# Side-chain replacements in an antibody against a DUF7665 protein

The surface covered by the binder was a patch of helices and connecting loops on a DUF7665 domain-containing protein from Bacteroidota, mixing aromatic, aliphatic and charged side chains. The binder was an antibody Fv. All structures and binding changes here were computed from predicted interfaces, and none was measured.

Target sequence: MKPDLLQFKQHVSEAGFQTGVDSDMWGIVDEDPEYPNWPLVIICVQAAPKDNHPDKYHFRFDLSGYPSQAPTACPWDVELQGRLPNEKWPKGSKFVSNTFNPAWNPNALYAPCDRLAMPGHEGWQAVFPELWWKPTFKIQAYLHFLHRLLNSADYANY

Starting design: VH: QVQLVQSGAEVRKPGASTKVSCKASGYTFMFYLFHWVRQAPGQGLEWMGIINYDSGTATYAQKLQGRVTMTRDTSTSTVYMELSSLRSEDTAVYYCARQDSFFSPGGFMFEYWGQGTLVTVSS VL: QSVLTQPSSVSGTPGQRVTISCSGSSSNIVIEGVNWYQQLPGTAPKLLIYGNNERDSGVPDRFSGSKSGTSASLAISGLQSEDEADYYCAAWDDSVITLVFGGGTKLTVL

Folding the sequences together gives this model.
Amino acid sequence: MKPDLLQFKQHVSEAGFQTGVDSDMWGIVDEDPEYPNWPLVIICVQAAPKDNHPDKYHFRFDLSGYPSQAPTACPWDVELQGRLPNEKWPKGSKFVSNTFNPAWNPNALYAPCDRLAMPGHEGWQAVFPELWWKPTFKIQAYLHFLHRLLNSADYANY
Amino acid sequence: QVQLVQSGAEVRKPGASTKVSCKASGYTFMFYLFHWVRQAPGQGLEWMGIINYDSGTATYAQKLQGRVTMTRDTSTSTVYMELSSLRSEDTAVYYCARQDSFFSPGGFMFEYWGQGTLVTVSS
Amino acid sequence: QSVLTQPSSVSGTPGQRVTISCSGSSSNIVIEGVNWYQQLPGTAPKLLIYGNNERDSGVPDRFSGSKSGTSASLAISGLQSEDEADYYCAAWDDSVITLVFGGGTKLTVL
């Protein structure tokens, strides 16, 4: 078993992750315990109910080198089995639109916890120490961030 | 609409402290960043530091390190800047400004500013 | 000394086009680009231009920004008396990991 997969499986079995599942905040979509698509895992995150907007979003996480390396996520269309079309990405005001920014990179989120956003933004360590990915972090740190964005007053408020 | 309303003008003696408040009307998202920028009479803008509203984590300009403290109270949507050991050269208008995004590829932008608070340091 | 260098003053007459320069370095203007702020007498600064050339909401199209290498420029066409103000460029600086402002340019409309 790959070391990163072993760590991920341990982390998602822990109370920190499972409390989020039990509270309907997030869930792993791929139920196969062997994770045949490793390092790619689809996780859904619940959003605040808003007219004409989804009440949840799926994210494809690339967990290569987890947790020593930060995850990278992008919005995912489980019906099409591909990247969520740009017009269907989460919408909102500043932090929401800044994070969910396909024009910047359609395969990543613009955030201190995302591996593809971190290079060139080392100042984020000082300003966002609670989000800047560290090897001691677990996937729920990224999921809490997404859940807070998708349940903020800025979500779907534009 | 977003408004940042600052506390009123203050007069302080050298060696004292001042604490300026900045209250956001409307919604304050937990990851918003608040900057403090000051302007001495007839001078340009000087960045003092930044506070993360959610965590309360603050980073200060090197020349002010040790004299400035930035805090927030999420129950009142208010951020604070306290400057201690005041000197006459600390006489300035103090502005708060809000950053509503991570550092964007186009740089920082402060779309919302407080009205400013004049702090006068005189003996 | 300001990390971003601006002329201390610029003047023009109504209807003219004026430019305000902002000289920086590879550690600031090149990295994240430049923003421009207008400060009218007795008021807080107001965002005009972000991301080198994007106008903030409500800013007239006679204001424009550009960047070339380590320099940026704010241009004001069709100059009006209400444009008389102080103008500041600002950029993120990776070498000192802080936000820096230019020294400011006083625009006088004659």

Numbering runs sequentially along each chain, without an antibody numbering scheme. Binder residues are labelled heavy or light; all others belong to the target. Each trial was made on, and compared with, the incumbent, the best design up to that point.

## Trial 1: tyrosine in place of heavy Phe31, isoleucine in place of heavy Pro105

Heavy Phe31 lay against Phe95, Leu131, Phe145 and Arg148, while heavy Pro105 grazed Tyr110. The pair was predicted to improve binding and became the incumbent. Heavy Tyr31 kept the ring contacts and added a hydrogen bond to Arg148; heavy Ile105 still only brushed Tyr110. A hydroxyl plausibly suited this boundary between nonpolar and charged surface, though neither replacement was tested alone.

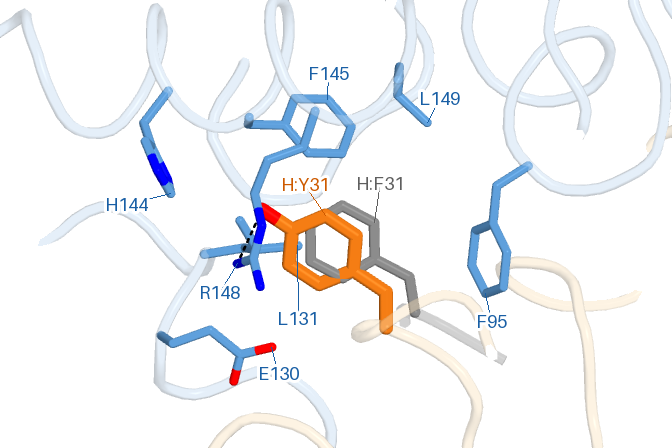
Tyrosine (orange) in place of heavy Phe31 (gray), with target residues in blue, including Phe95, Phe145 and Arg148. Dashes in these pictures mark polar contacts in a single prediction; the text counts only contacts that most of the models share.

## Trial 2: glycines in place of heavy Ser101 and Phe102, valine in place of light Ile97

Heavy Ser101 rested on Asn98, and light Ile97 skimmed Ala126. Heavy Phe102 occupied a pocket lined by Phe95, Tyr110, Pro112, Trp124, Phe128, Leu131 and Phe145. A large improvement in binding was predicted, and all three replacements were carried forward.

Heavy Gly101 hydrogen-bonded to Asn98 through its backbone, heavy Gly102 made only glancing contact, and light Val97 had no steady partner. The pocket now held heavy Phe103, which also reached Ala111 and formed a backbone hydrogen bond to Trp124. Glycine's flexibility may have let CDR-H3 seat this neighboring ring more favorably.

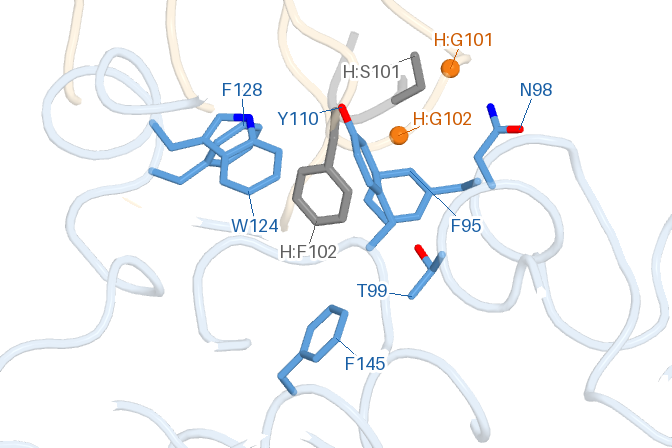
Glycines in place of heavy Ser101 and Phe102, near Phe95, Asn98 and Phe128.

## Trial 3: tyrosine in place of heavy Leu33, proline in place of light Tyr50

Heavy Leu33 sat on Val127 and Phe128, and light Tyr50, a framework residue, lay against Lys94. These replacements were predicted to impair binding severely. Heavy Tyr33 touched only Phe128, light Pro50 lost Lys94, and heavy Asn52 lost its bond to the Val127 backbone. The larger ring may have crowded that loop, and proline may also have strained the framework.

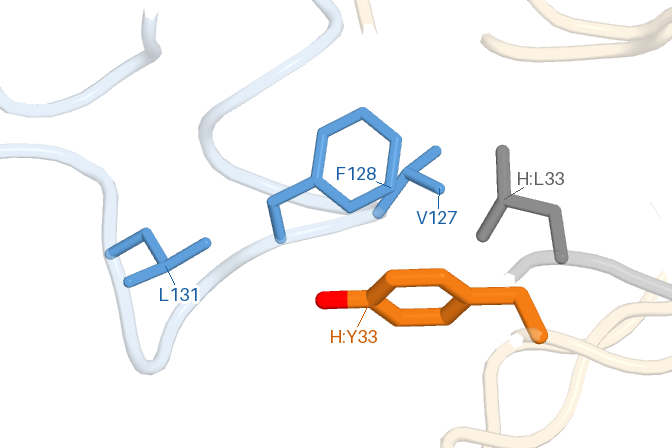
Tyrosine in place of heavy Leu33, beside Val127 and Phe128.

## Trial 4: lysine in place of heavy Leu33, histidine in place of heavy Phe103

Heavy Leu33 covered Val127 and Phe128, and heavy Phe103 filled the aromatic pocket. Predicted binding was greatly impaired. Heavy Lys33 kept both contacts, adding a salt bridge to Glu130 and a hydrogen bond to the Val127 backbone. Heavy His103, however, left the pocket and bonded to Asn98. The new polar contacts probably could not repay the lost hydrophobic burial.

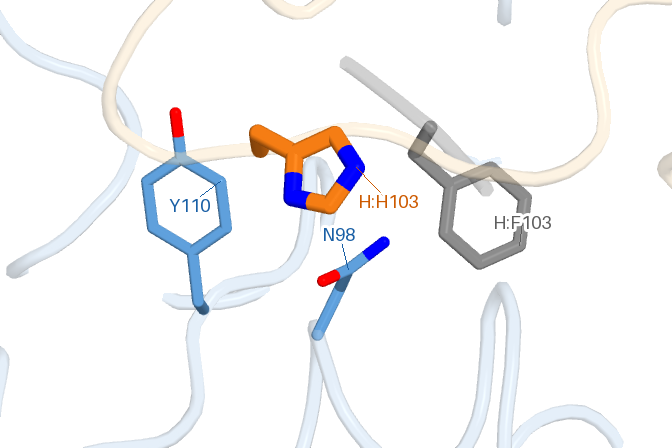
Histidine in place of heavy Phe103, near Asn98 and Tyr110, with the old binder laid onto the new pose.

## Trial 5: asparagine in place of heavy Tyr27, serines in place of heavy Asp100 and Gly102

Heavy Tyr27 leaned on Ala153. Heavy Asp100 grazed Lys94 and Phe95, and heavy Gly102 grazed Phe95 and Phe128. The combination was predicted to impair binding heavily. Heavy Asn27 hydrogen-bonded to Asp154, heavy Ser100 had no steady contact, and heavy Ser102 met Asn98. Heavy Tyr32 lost its packing on Asp154, and light Asp56 its salt bridge to Lys94, suggesting that the fit had shifted across the site.

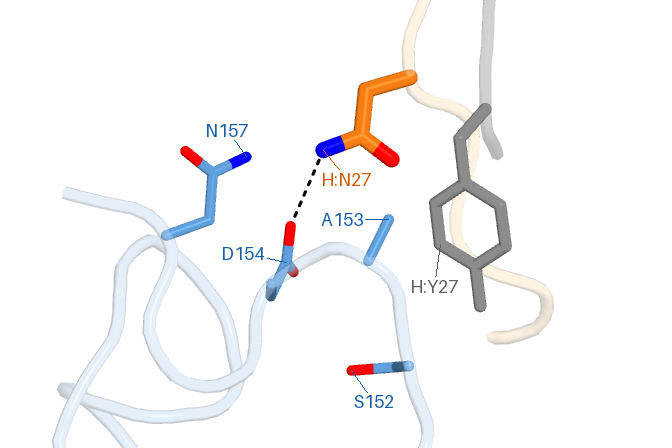
Asparagine in place of heavy Tyr27, near Ala153 and Asp154.

## Trial 6: isoleucine in place of heavy Tyr31, tryptophan in place of heavy Tyr32, tyrosine in place of heavy Phe103

Heavy Tyr31 spanned Phe95, Glu130, Leu131, Phe145 and Arg148. Heavy Tyr32 touched Phe95 and hydrogen-bonded to Asp154, while heavy Phe103 held the pocket. Binding was predicted to be much impaired, and the binder could not be placed reliably. Changing these aromatics together may have disrupted the packing around Phe95, but no contacts could be read to check this.

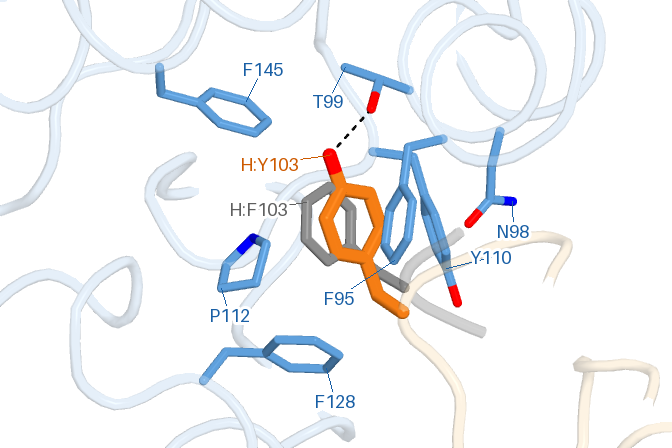
Tyrosine in place of heavy Phe103, shown with Phe95, Tyr110 and Phe145.

## Trial 7: tyrosine in place of heavy Phe29, methionine in place of heavy Ser55, lysine in place of light Tyr50

Heavy Phe29 nestled among Phe95, Arg148, Leu149 and Ser152. Heavy Ser55 brushed Pro129 and Glu130, and light Tyr50 met Lys94. The set was predicted to impair binding sharply. Heavy Tyr29 traded its old partners for Asp154, heavy Met55 reached Glu130, and light Lys50 made no lasting contact. The hydroxyl may not have fitted beside Leu149, and the new lysine may have been repelled by Lys94.

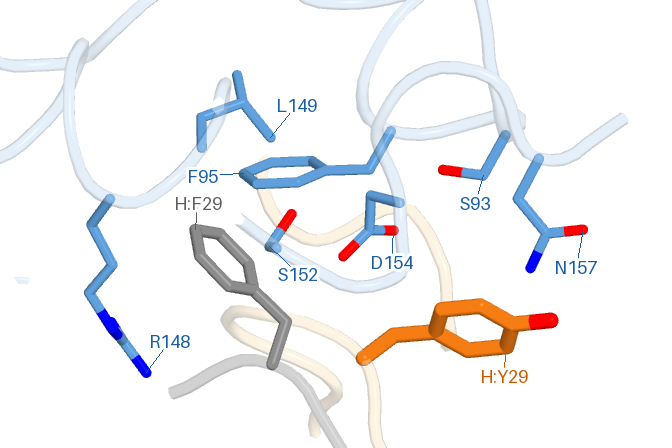
Tyrosine in place of heavy Phe29, with Phe95, Leu149 and Asp154.

## Trial 8: serine in place of heavy Asp54, phenylalanine in place of heavy Gly102

Heavy Asp54 lay against the like-charged Glu130, and heavy Gly102 scarcely met Phe95 and Phe128. A large impairment of binding was predicted, with no dependable pose. The restored ring may have competed with heavy Phe103 for one pocket. The starting design had held both rings, however, so the serine or the neighboring heavy Gly101 may also have mattered.

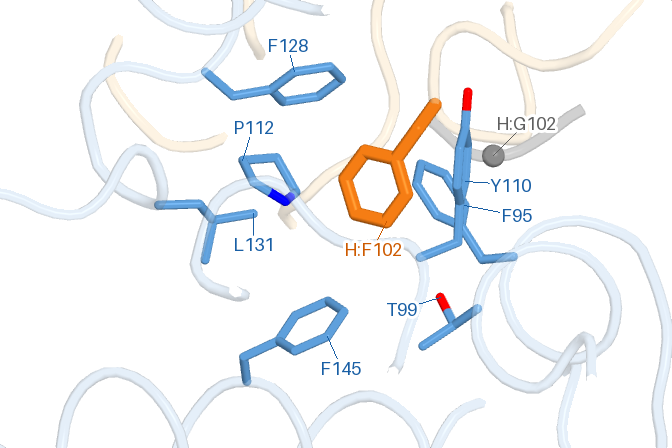
Phenylalanine in place of heavy Gly102, with Phe95, Tyr110 and Phe128.

## Trial 9: histidine in place of heavy Tyr27, threonine in place of heavy Gly101

Heavy Tyr27 touched Ala153, and the heavy Gly101 backbone bonded to Asn98. This pair was predicted to impair binding. Heavy His27 preserved its contact, but heavy Thr101 only grazed Asn98. A branched side chain plausibly restricted the backbone shape behind that hydrogen bond.

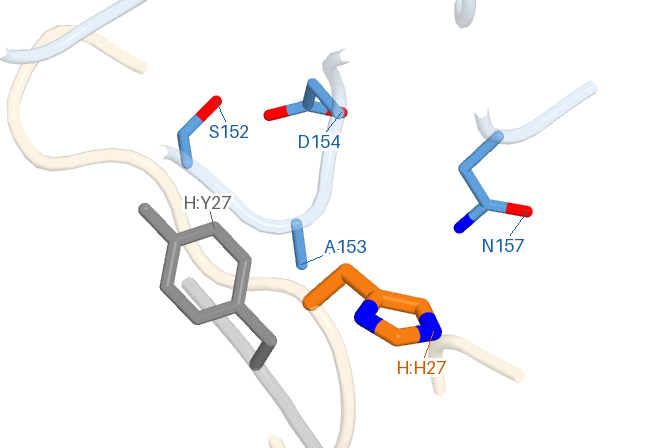
Histidine in place of heavy Tyr27, near Ser152 and Ala153.

## Trial 10: phenylalanine in place of heavy Tyr31, leucine in place of heavy Phe103

Heavy Tyr31 hydrogen-bonded to Arg148, and heavy Phe103 reached across the pocket to Leu131 and Phe145. The replacements were predicted to impair binding greatly. Heavy Phe31 lacked the hydrogen bond, and heavy Leu103 stayed in the pocket but missed Ala111, Leu131 and Phe145. Heavy Phe29 also lost Phe95, Arg148 and Leu149. Leucine seemed suitably nonpolar but too small.

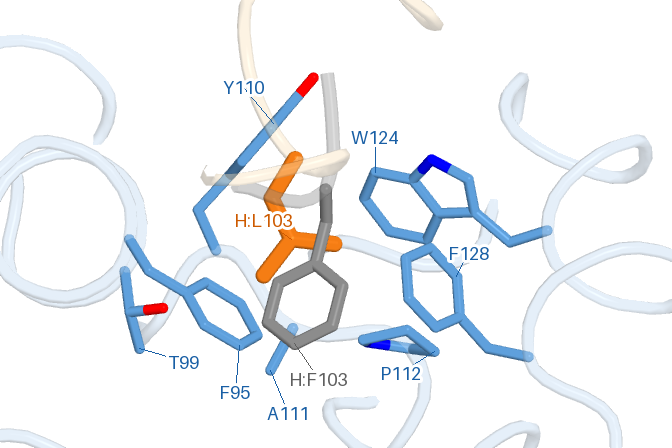
Leucine in place of heavy Phe103, among Phe95, Tyr110, Trp124 and Phe128.

## Trial 11: alanine in place of heavy Gly102, valine in place of heavy Met109

Both old residues made faint contact, heavy Gly102 with Phe95 and Phe128 and heavy Met109 with Lys94. Predicted binding was badly impaired. Heavy Ala102 pressed on Phe128, heavy Val109 had no steady partner, and heavy Gly101 lost its bond to Asn98. Even a methyl group may have disturbed the loop, though the valine could have contributed.

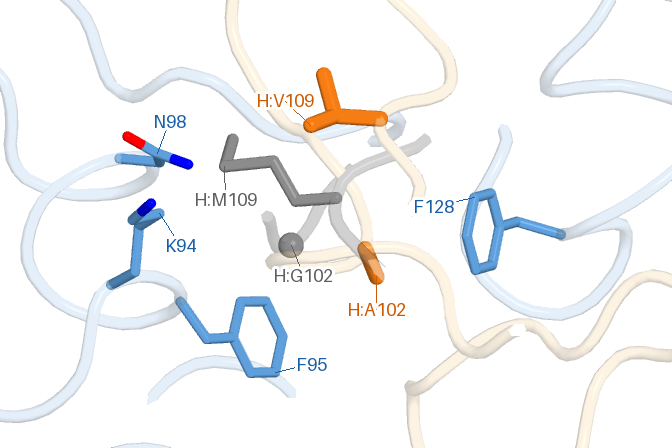
Alanine in place of heavy Gly102 and valine in place of heavy Met109, with Lys94, Asn98 and Phe128.

## Trial 12: phenylalanine in place of heavy Tyr31, tyrosine in place of heavy Phe103

Heavy Tyr31 offered a hydrogen bond to Arg148, and heavy Phe103 was enclosed by the pocket. The exchange was predicted to impair binding severely and left the pose uncertain. Trial 10 differed only in having leucine at heavy position 103 and had kept a pose, which suggested that the pocket accommodated a hydroxyl poorly.

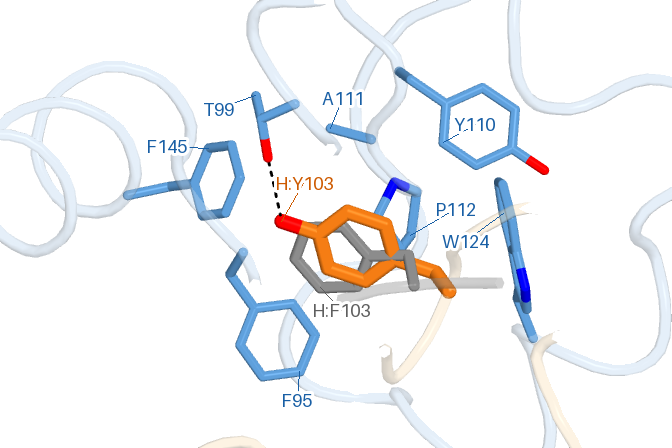
Tyrosine in place of heavy Phe103, with Phe95, Pro112, Trp124 and Phe145.

## Trial 13: leucines in place of heavy Asn52 and light Tyr50

Heavy Asn52 hydrogen-bonded to Glu130 and the Val127 backbone, while light Tyr50 rested on Lys94. Together the leucines were predicted to impair binding by a wide margin. Heavy Leu52 touched Phe128 but could make neither bond, probably leaving polar groups unpaired. Light Leu50 lost Lys94, as proline and lysine had.

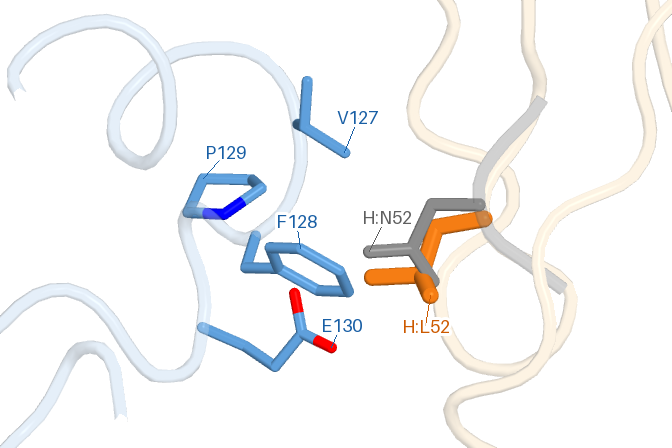
Leucine in place of heavy Asn52, beside Val127, Phe128 and Glu130.

## Trial 14: isoleucine in place of light Val34, glutamine in place of light Asp56

Light Val34 had no steady target contact, and light Asp56 formed a salt bridge with Lys94. The pair was predicted to improve binding and became the incumbent. Light Gln56 hydrogen-bonded to Lys94, light Ile34 remained out of contact, and light Glu32 gained a hydrogen bond to His121. Lys94 apparently did not need a charged partner, and the isoleucine may have adjusted CDR-L1 indirectly.

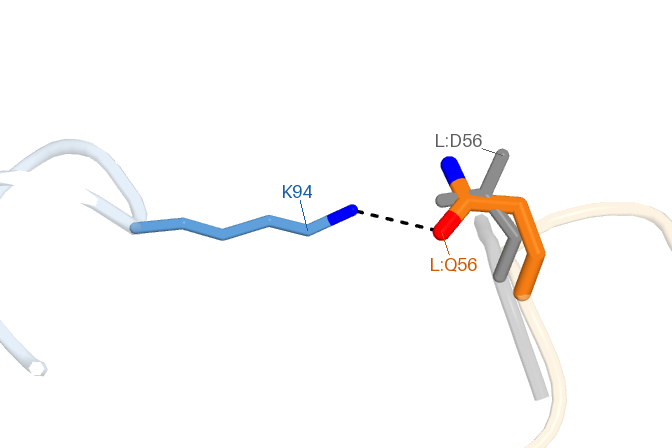
Glutamine in place of light Asp56, beside Lys94.

## Trial 15: phenylalanine in place of heavy Ser104, tyrosine in place of light Glu32

Heavy Ser104 touched Tyr110, and light Glu32 bonded to His121. Binding was predicted to be impaired. Heavy Phe104 found no partner beyond Tyr110, light Tyr32 lost His121, and light Asp94 lost its hold on His121 and the Glu122 backbone. Loosening this polar edge was a plausible cost.

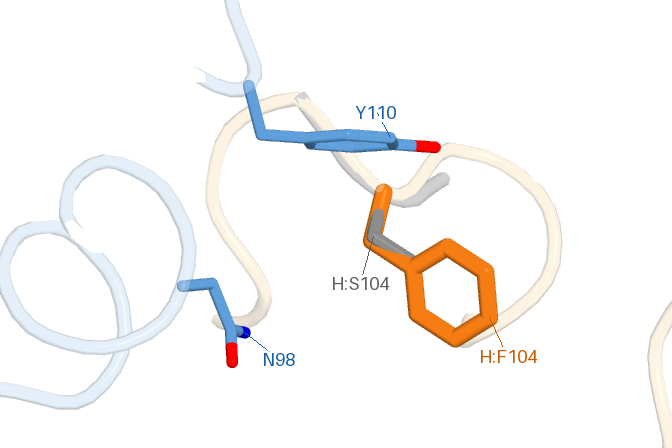
Phenylalanine in place of heavy Ser104, near Asn98 and Tyr110.

## Trial 16: lysine in place of light Asn28, glutamate in place of light Val30, valine in place of light Thr98

None of the old residues touched the target steadily. The trio was predicted to impair binding. The new residues made no steady contact either, but light Glu32 lost its bond to His121 and light Asp94 its bond to the Glu122 backbone. The effect was probably indirect, through loop shape.

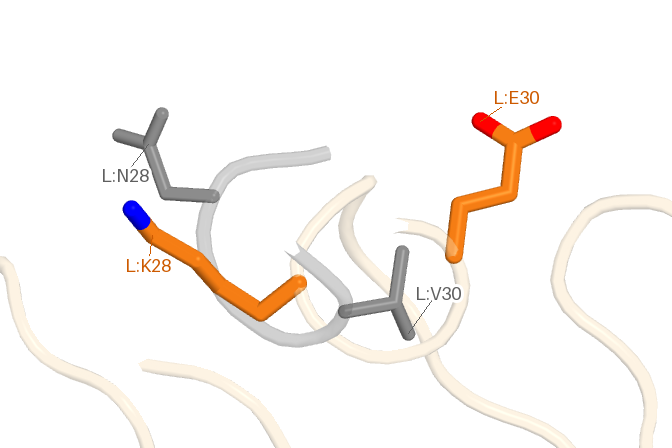
Lysine in place of light Asn28 and glutamate in place of light Val30, with no target residue close enough to draw.

## The resulting design

The best design was the incumbent from trial 14, carrying heavy Tyr31, Gly101, Gly102 and Ile105 with light Ile34, Gln56 and Val97. It was predicted to improve binding greatly over the start, with a confidently modelled interface.

Final design: VH: QVQLVQSGAEVRKPGASTKVSCKASGYTFMYYLFHWVRQAPGQGLEWMGIINYDSGTATYAQKLQGRVTMTRDTSTSTVYMELSSLRSEDTAVYYCARQDGGFSIGGFMFEYWGQGTLVTVSS VL: QSVLTQPSSVSGTPGQRVTISCSGSSSNIVIEGINWYQQLPGTAPKLLIYGNNERQSGVPDRFSGSKSGTSASLAISGLQSEDEADYYCAAWDDSVVTLVFGGGTKLTVL

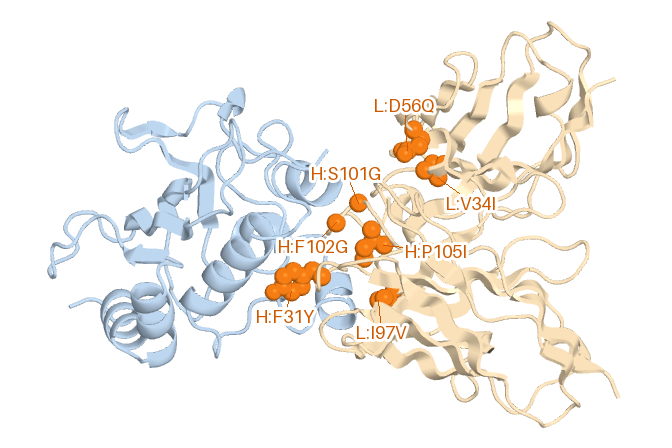
The final complex, with the target pale blue, the binder pale orange and side chains that differ from the start as orange spheres.

## What this target wanted

Because replacements came in groups, these preferences were inferred. The predictions favored phenylalanine at heavy 103, filling the pocket around Phe95, Tyr110, Trp124, Phe128 and Phe145, with flexible glycines at heavy 101 and 102. Alongside, they favored heavy Phe29 against Leu149, and heavy Tyr31 and Tyr32, whose rings covered Phe95 while hydrogen-bonding to Arg148 and Asp154 respectively.

The stretch from Val127 to Glu130 suited nonpolar heavy Leu33 paired with hydrogen-bonding heavy Asn52. At the edges, the predictions favored light Tyr50 and Gln56 near Lys94, and polar light Glu32 and Asp94 near His121.

They disfavored designs with smaller or more polar side chains at heavy 103, side chains in place of the two glycines, a hydroxyl at heavy 29, or the loss of light Tyr50. New polar contacts did not make up for an emptied pocket in the predictions, and residues away from the target were not necessarily free to change.